# Designing a minibinder for a molybdenum transport protein

A tryptophan presents its broad indole ring from a helix of the target, a molybdenum transport protein from Methylococcales. Around it lie a tyrosine, a methionine, a valine, a glutamate and several arginines, making a surface that is part oily and part charged.

Target sequence: MPKFTKKTASREEGAGIEPSGISTPENFPQSLPRLKLSVRLMHGDEIALGPGKSELLSAIARTGSISAAGKSMNMSYRRAWMLVEVMNRCFKCPLVETAKGGSHGGGAWLTPLGKEVLSHYQVMDEASKQVATAYLKLFENMMAEWKSVHADLPS

Starting binder, 64 residues: SKEREKRMARLEKKADKLFDKFMFYRRIAREDGSPEAARKAREYKRQLEEVEALLKELGMNDDF

Predicted structure:
């Protein structure tokens, strides 16, 4: 594996160039598959809530501003604002409120409904992952041994 | 591709301009109650949403 790593690749180079919450990789099965799930709550043709929007709600609760929340997610203020707008129109009441007369990136917070909706989504998402993970063993003996593949020719 | 990146950059710039116009007229409509500002805000928001939809399509297709 060169290249499954984050920035801190500490692997030694073989003859070429660059050859583990639990932080004990030696006990972690390397060949086992894992799931990546995206649960999306739809309102008509709009995504009312999903992994990105739920993360944005959490970031707003943590930072107290749409601008700072977006920045923490490497997202422009415009994009974060528009995502909040979608969420606010998909539910009976707004999930996010802002300071009246606030300028670009002024104060923002979750409403009581926003806190409940975020909590429900997190529970649903976790339960969904647990159910899906229970089926993962069906695939384990059918999948190839994991190997690093060339990310050659990125275009 | 470079062509898709250039198209996305143009659309992002257009979206930024539309957002600024939308926010300007939205503020006037909310503070002054101007029906004309409200109409302009709605039109700029509609245009912004169209550009955002195009950007979503380009980004989602690029991810897969």
């Amino acid at each position: 594996m060169p290249k499954f790593t984050k920035k801190t690749a500490s692997r030694e180079e073989g003859a070429g160039i660059e050859p583990s919450g639990i932080s004990t990789p030696e006990n972690f099965p390397q060949s086992l598959p894992r799931l990546k799930l995206s649960v999306r709550l739809m309102h008509g043709d709009e995504i009312a809530l999903g992994p990105g929007k739920s993360e944005l709600l959490s970031a707003i609760a943590r930072t107290g501003s749409i601008s700072a929340a977006g920045k923490s997610m490497n997202m422009s203020y415009r994009r974060a604002w528009m995502l909040v707008e979608v969420m606010n129109r998909c539910f009976k009441c707004p999930l996010v409120e802002t300071a009246k007369g606030g300028s670009h990136g002024g104060g923002a917070w979750l409403t009581p409904l926003g806190k409940e909706v975020l909590s429900h989504y997190q529970v649903m998402d976790e339960a969904s992952k647990q159910v899906a993970t229970a089926y993962l063993k069906l695939f384990e003996n059918m999948m190839a041994e994991w190997k690093s593949v060339h990310a050659d020719l990125p275009s | 591709s470079k062509e898709r990146e250039k198209r996305m950059a143009r659309l992002e710039k257009k979206a930024d301009k539309l957002f600024d116009k939308f926010m300007f007229y939205r503020r006037i409509a909310r503070e002054d109650g101007s029906p004309e500002a409200a109409r302009k805000a709605r039109e700029y928001k509609r245009q912004l949403e169209e550009v955002e939809a195009l950007l979503k399509e380009l980004g989602m297709n690029d991810d897969f």

All structures and binding effects described here are predicted by computation, with no experimental measurement behind them.

The binder meets the site with two helices. On helix 1, E12 and D16 form salt bridges with target R78, A15 lies against that arginine, and F19, F22, M23 and R26 gather around target W81. On helix 2, L48 rests on target M82, while K45, E49 and E52 pair with target E85, R89 and R78, respectively.

Each mutant is made from and compared with the template, meaning the best design so far. Initially this is the starting binder.

## Helix 1 and the surface around target R78

The binder edit F19Y is predicted to be very harmful. The original phenylalanine nestles against target Y77, R78 and W81, whereas tyrosine meets only Y77 and R78. Binder F22 and M23 also lose W81, and binder K45 loses its salt bridge. New hydrogen bonds elsewhere do not compensate. The added hydroxyl may be hard to accommodate without disturbing the surrounding packing.

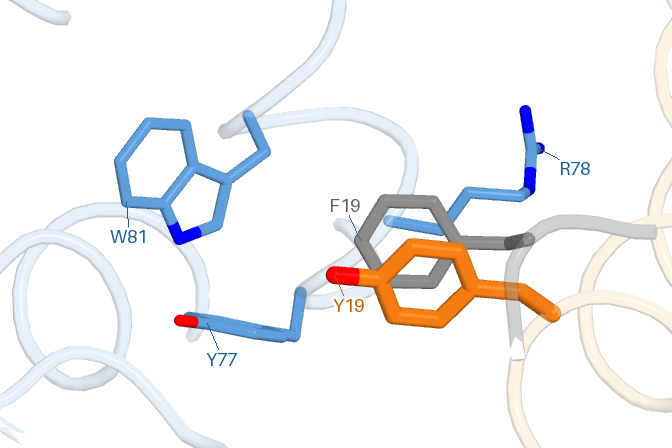
Binder edit F19Y, with the old side chain in gray, the new one in orange, and target Y77, R78 and W81 in blue. The close-ups each come from a single predicted structure, whose polar contacts are dashed; only those that persist from model to model count as bonds in the text.

K6R is predicted to be harmless, though it brings no gain and is not kept. Neither lysine nor arginine makes a lasting contact with the target from this early part of helix 1, and the positive charge is preserved.

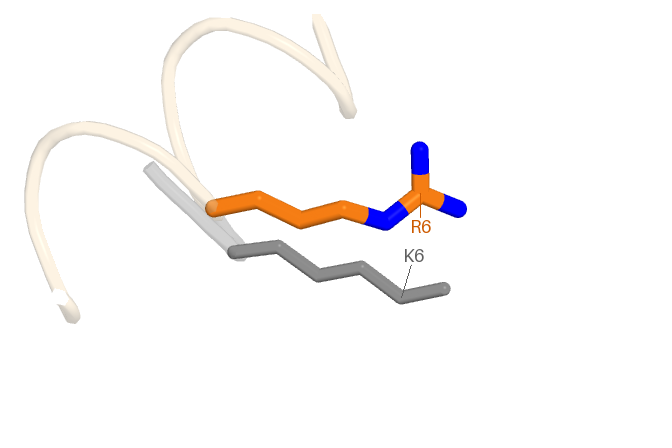
Binder edit K6R, with no target residue near enough to draw.

With E31D, computed binding stays about level. Both acids, late in helix 1, lack a stable partner on the target. The salt bridge from binder E49 to target R89 disappears without evident cost, hinting that it is dispensable. The template retains E31.

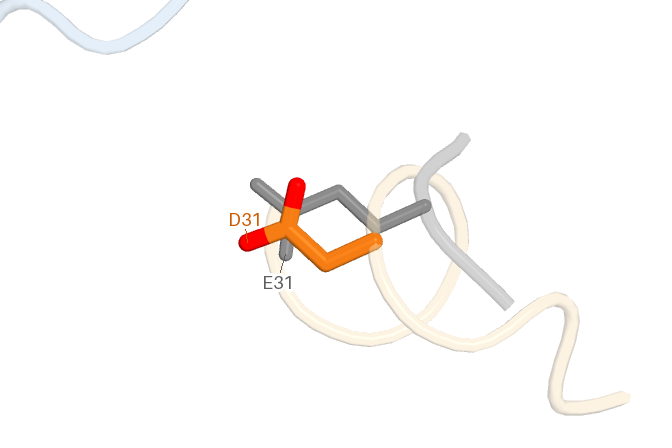
Binder edit E31D, with the target out of drawing range.

The D16Y mutant is expected to be a much weaker binder. Aspartate offers a compact negative charge to target R78; with a bulky, neutral tyrosine in its place, the binder cannot be positioned reliably. Lost charge, added bulk or both could be responsible.

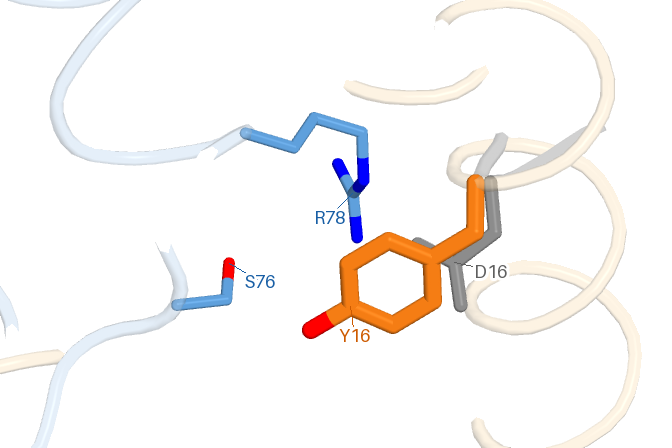
Binder edit D16Y laid onto the template's pose, beside target S76 and R78.

Computed binding also goes down sharply for D16Y/E49Y. These edits remove the acids that pair with target R78 from helix 1 and target R89 from helix 2, and the binding arrangement is again uncertain. Since D16Y alone is so damaging, the result says little about E49Y.

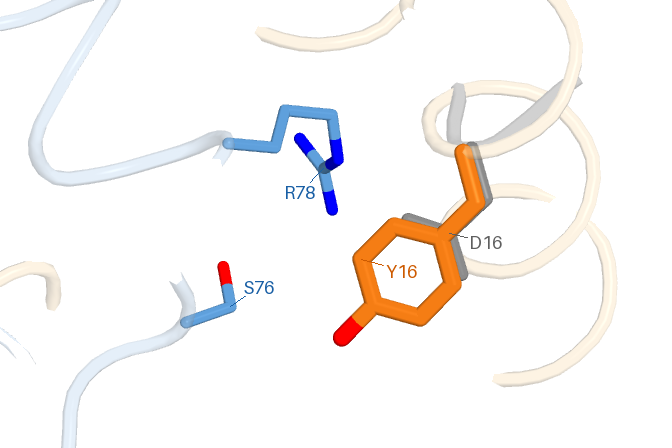
The D16Y edit of D16Y/E49Y, overlaid on the template's pose with target S76 and R78.

E12Y is predicted to be harmful. The glutamate, a helical turn before binder D16, forms a salt bridge with target R78, which tyrosine merely grazes. Binder N61 and F64 gain backbone hydrogen bonds to the target, but these apparently cannot replace the charge pairing.

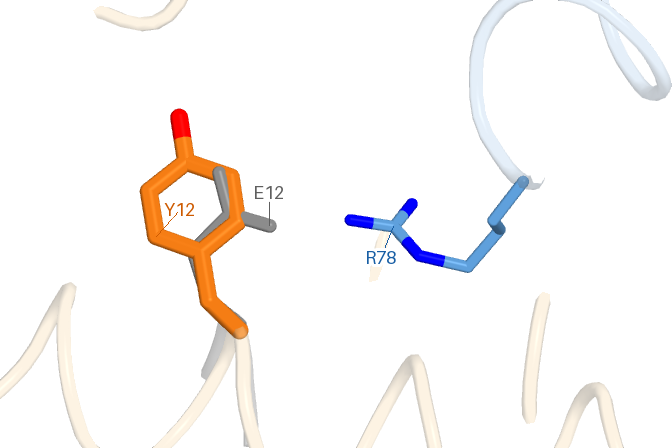
Binder edit E12Y next to target R78.

## The aromatic contacts at target W81

F19M sends computed binding far down. Methionine touches target Y77, R78 and W81 just as phenylalanine does, and binder E52 gains contact with target M82, so the contacts alone do not explain the loss. A flexible chain may fill this space less well than a flat, rigid ring.

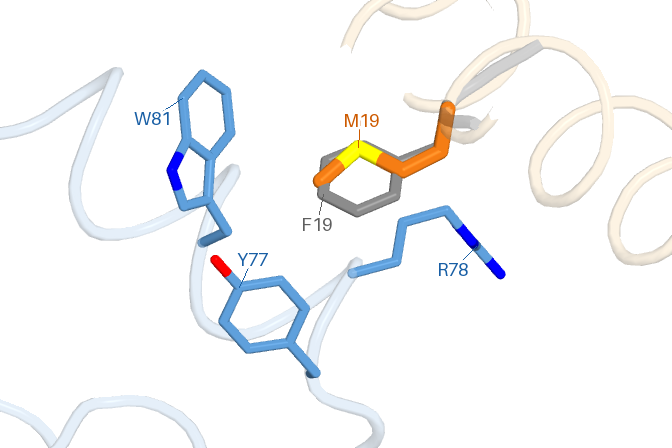
Binder edit F19M among target Y77, R78 and W81.

A weaker binder is expected from F19I. Isoleucine keeps the same target neighbors, but the binder shifts. Its D16 gives up the salt bridge with target R78 and lies against target H104, while its R26 replaces K45 as the charged partner of target E85. Taken together, the tyrosine, methionine and isoleucine results suggest that position 19 needs the particular shape of an unsubstituted phenyl ring.

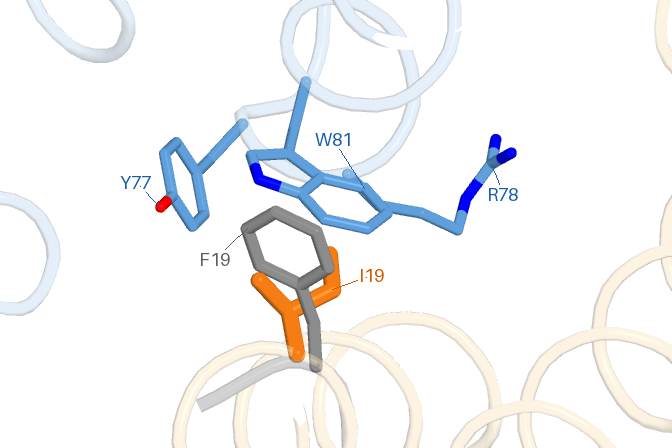
Binder edit F19I with target Y77, R78 and W81, the template laid onto the mutant's pose.

F22I is predicted to be strongly harmful. Phenylalanine at this helix 1 position leans on target W81, whereas isoleucine finds no consistent contact. The binder moves, and helix 2 loses both the K45 salt bridge to target E85 and the L48 contact with target M82. The ring may help set the placement of both helices.

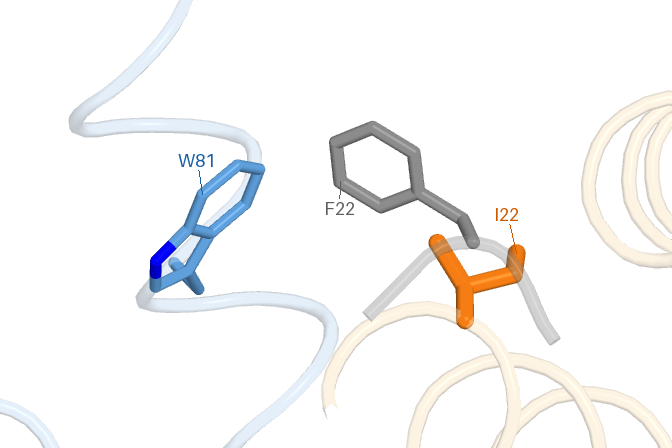
Binder edit F22I near target W81.

For F22Q, computed binding goes down, though less steeply. Glutamine also fails to hold target W81, and the repositioned binder loses its salt bridges to target E85 and R89. Neither a branched hydrocarbon nor a polar amide seems to replace the ring's broad surface, so F22 stays.

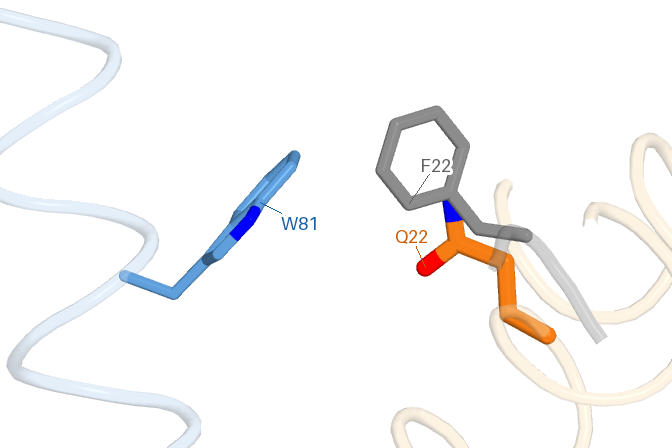
Binder edit F22Q near target W81.

## Both helices along the target's helical face

The double edit A15L/K45Y is predicted to be harmless but no improvement. Leucine lies against target R78, as alanine does. On helix 2, tyrosine gives up lysine's salt bridge to target E85 while still touching that residue, reaches target M82, and replaces a close approach of positive charges with a hydrogen bond to target R89. Gains and losses may cancel, but the effects of the two edits cannot be separated. Neither is carried forward.

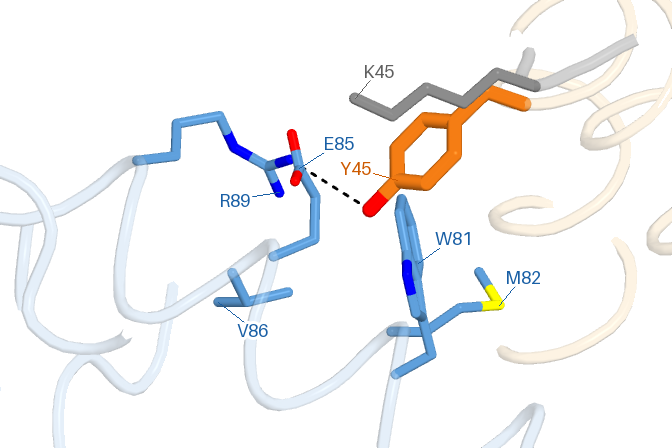
The K45Y edit of A15L/K45Y, with target W81, M82, E85, V86 and R89.

D16W is expected to give a far weaker binder. Tryptophan cannot form aspartate's salt bridge with target R78, and no dependable binding arrangement emerges. Like tyrosine, it is both large and neutral, so size and charge remain entangled as explanations.

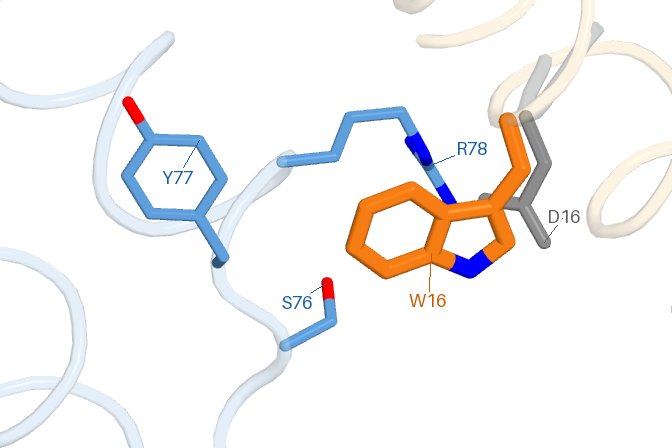
Binder edit D16W placed on the template's pose, with target S76, Y77 and R78.

Computed binding goes down with L48Y/E52M, both on helix 2. Tyrosine keeps leucine's contact with target M82, but methionine loses glutamate's salt bridge to target R78 and only brushes target R79. Binder A15 also parts from R78, while binder F19 gains M82. Either the larger ring or the missing charge might account for the decline.

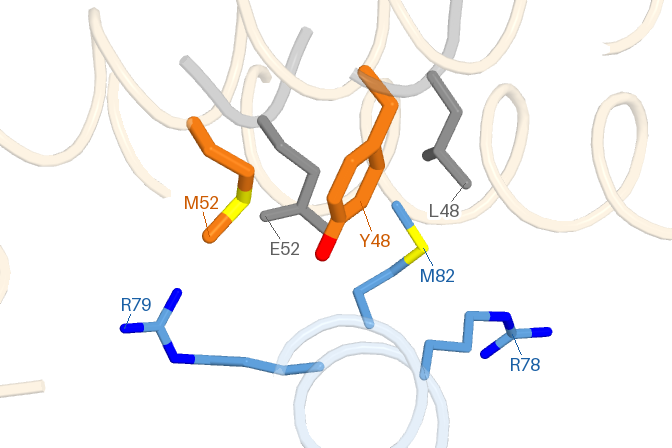
Binder edits L48Y/E52M facing target R78, R79 and M82.

A15L/R26F is predicted to be harmful. Both helix 1 positions keep their partners, target R78 for residue 15 and target W81 for residue 26, yet binder E52 loses its salt bridge with R78. Leucine might crowd that arginine, or phenylalanine might sit differently on the tryptophan; neither edit is tested alone.

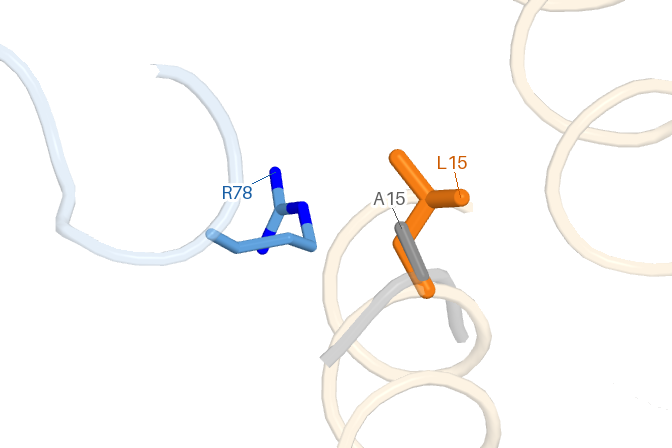
The A15L edit of A15L/R26F beside target R78.

## Helix 2 and the surface around target M82

A41S/K45F is predicted to be helpful, and this mutant becomes the template. Binder position 41 has no persistent target contact before or after. At position 45, lysine pairs with target E85 but also sits near the positive target R89. Phenylalanine removes that likely repulsion and spreads across target M82, E85 and V86. Covering this partly nonpolar patch plausibly outweighs the lost salt bridge, although a contribution from A41S cannot be excluded.

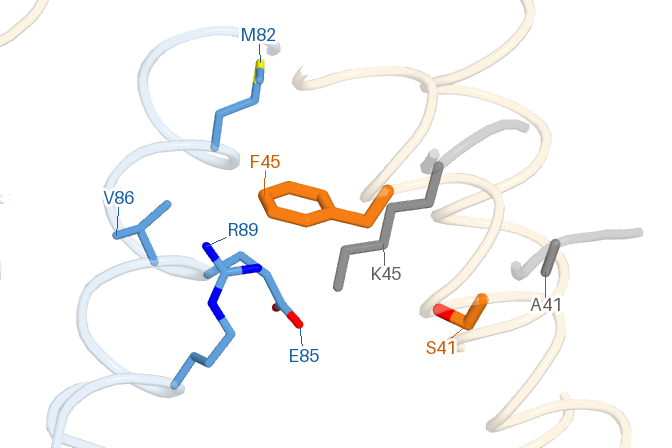
Binder edits A41S/K45F with target M82, E85, V86 and R89.

With A53G, computed binding goes up, and the edit joins the template. Neither alanine nor glycine engages the target steadily, so the contacts offer no explanation. Glycine usually destabilizes a helix; a little flexibility might help neighboring residues settle here, but that is conjecture.

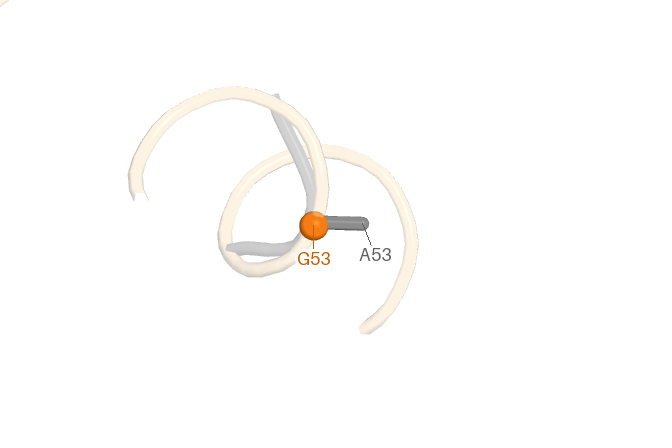
Binder edit A53G, with no target residue close enough to show.

E52P is predicted to be harmless, leaving computed binding about the same. In the template, this glutamate forms salt bridges with target R78 and R79 and touches target M82. Proline does none of this, but binder E57 now pairs with R78 and contacts R79, including through a backbone hydrogen bond. This substitute acid may explain the tolerance. The edit is not kept.

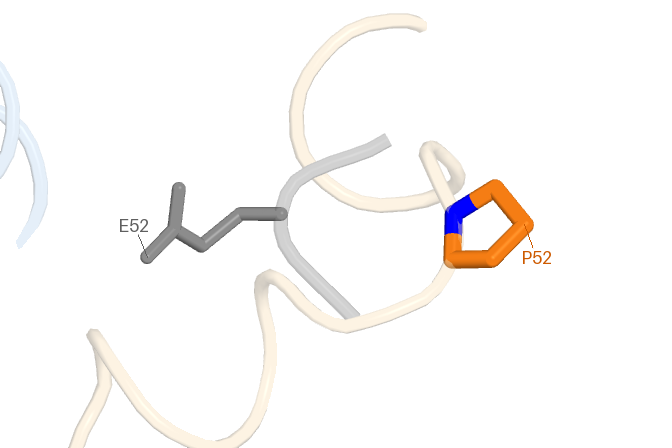
Binder edit E52P with the template laid onto the mutant's pose and no target residue near enough to draw.

## The interface as a whole

The best design carries A41S/K45F/A53G. It is expected to be a stronger binder than the starting design, and its interface is predicted with confidence.

Final sequence: SKEREKRMARLEKKADKLFDKFMFYRRIAREDGSPEAARKSREYFRQLEEVEGLLKELGMNDDF

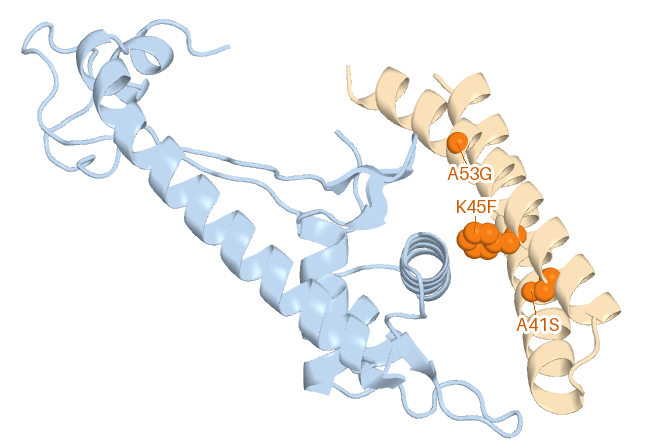
The final complex, with the target in pale blue, the binder in pale orange and the A41S/K45F/A53G edits as orange spheres.

The predictions favor a binder that surrounds target R78 with acids. Aspartate at binder position 16 and glutamate at 12 are both preferred to the neutral aromatics tried there. Binder E52 joins them and also reaches target R79, but appears replaceable when another acid can step in.

Beside this charged cluster, the predictions favor phenylalanine at binder positions 19 and 22. F19 fits against target Y77, R78 and W81. F22 begins on target W81 and lies against target E85 in the final design, where binder M23 and R26 still cover W81, and binder R26 and R30 hydrogen-bond to target T98.

On helix 2, the favored arrangement places phenylalanine at 45 over target M82, E85 and V86, with leucine at 48 also on M82. It includes serine at 41, whose own effect is unknown, and glycine at 53, whose predicted benefit is unexplained. The changes to avoid, according to the predictions, are neutral aromatics in place of the helix 1 acids facing target R78, and substitutes for either interface phenylalanine on that helix, even one as similar as tyrosine at position 19.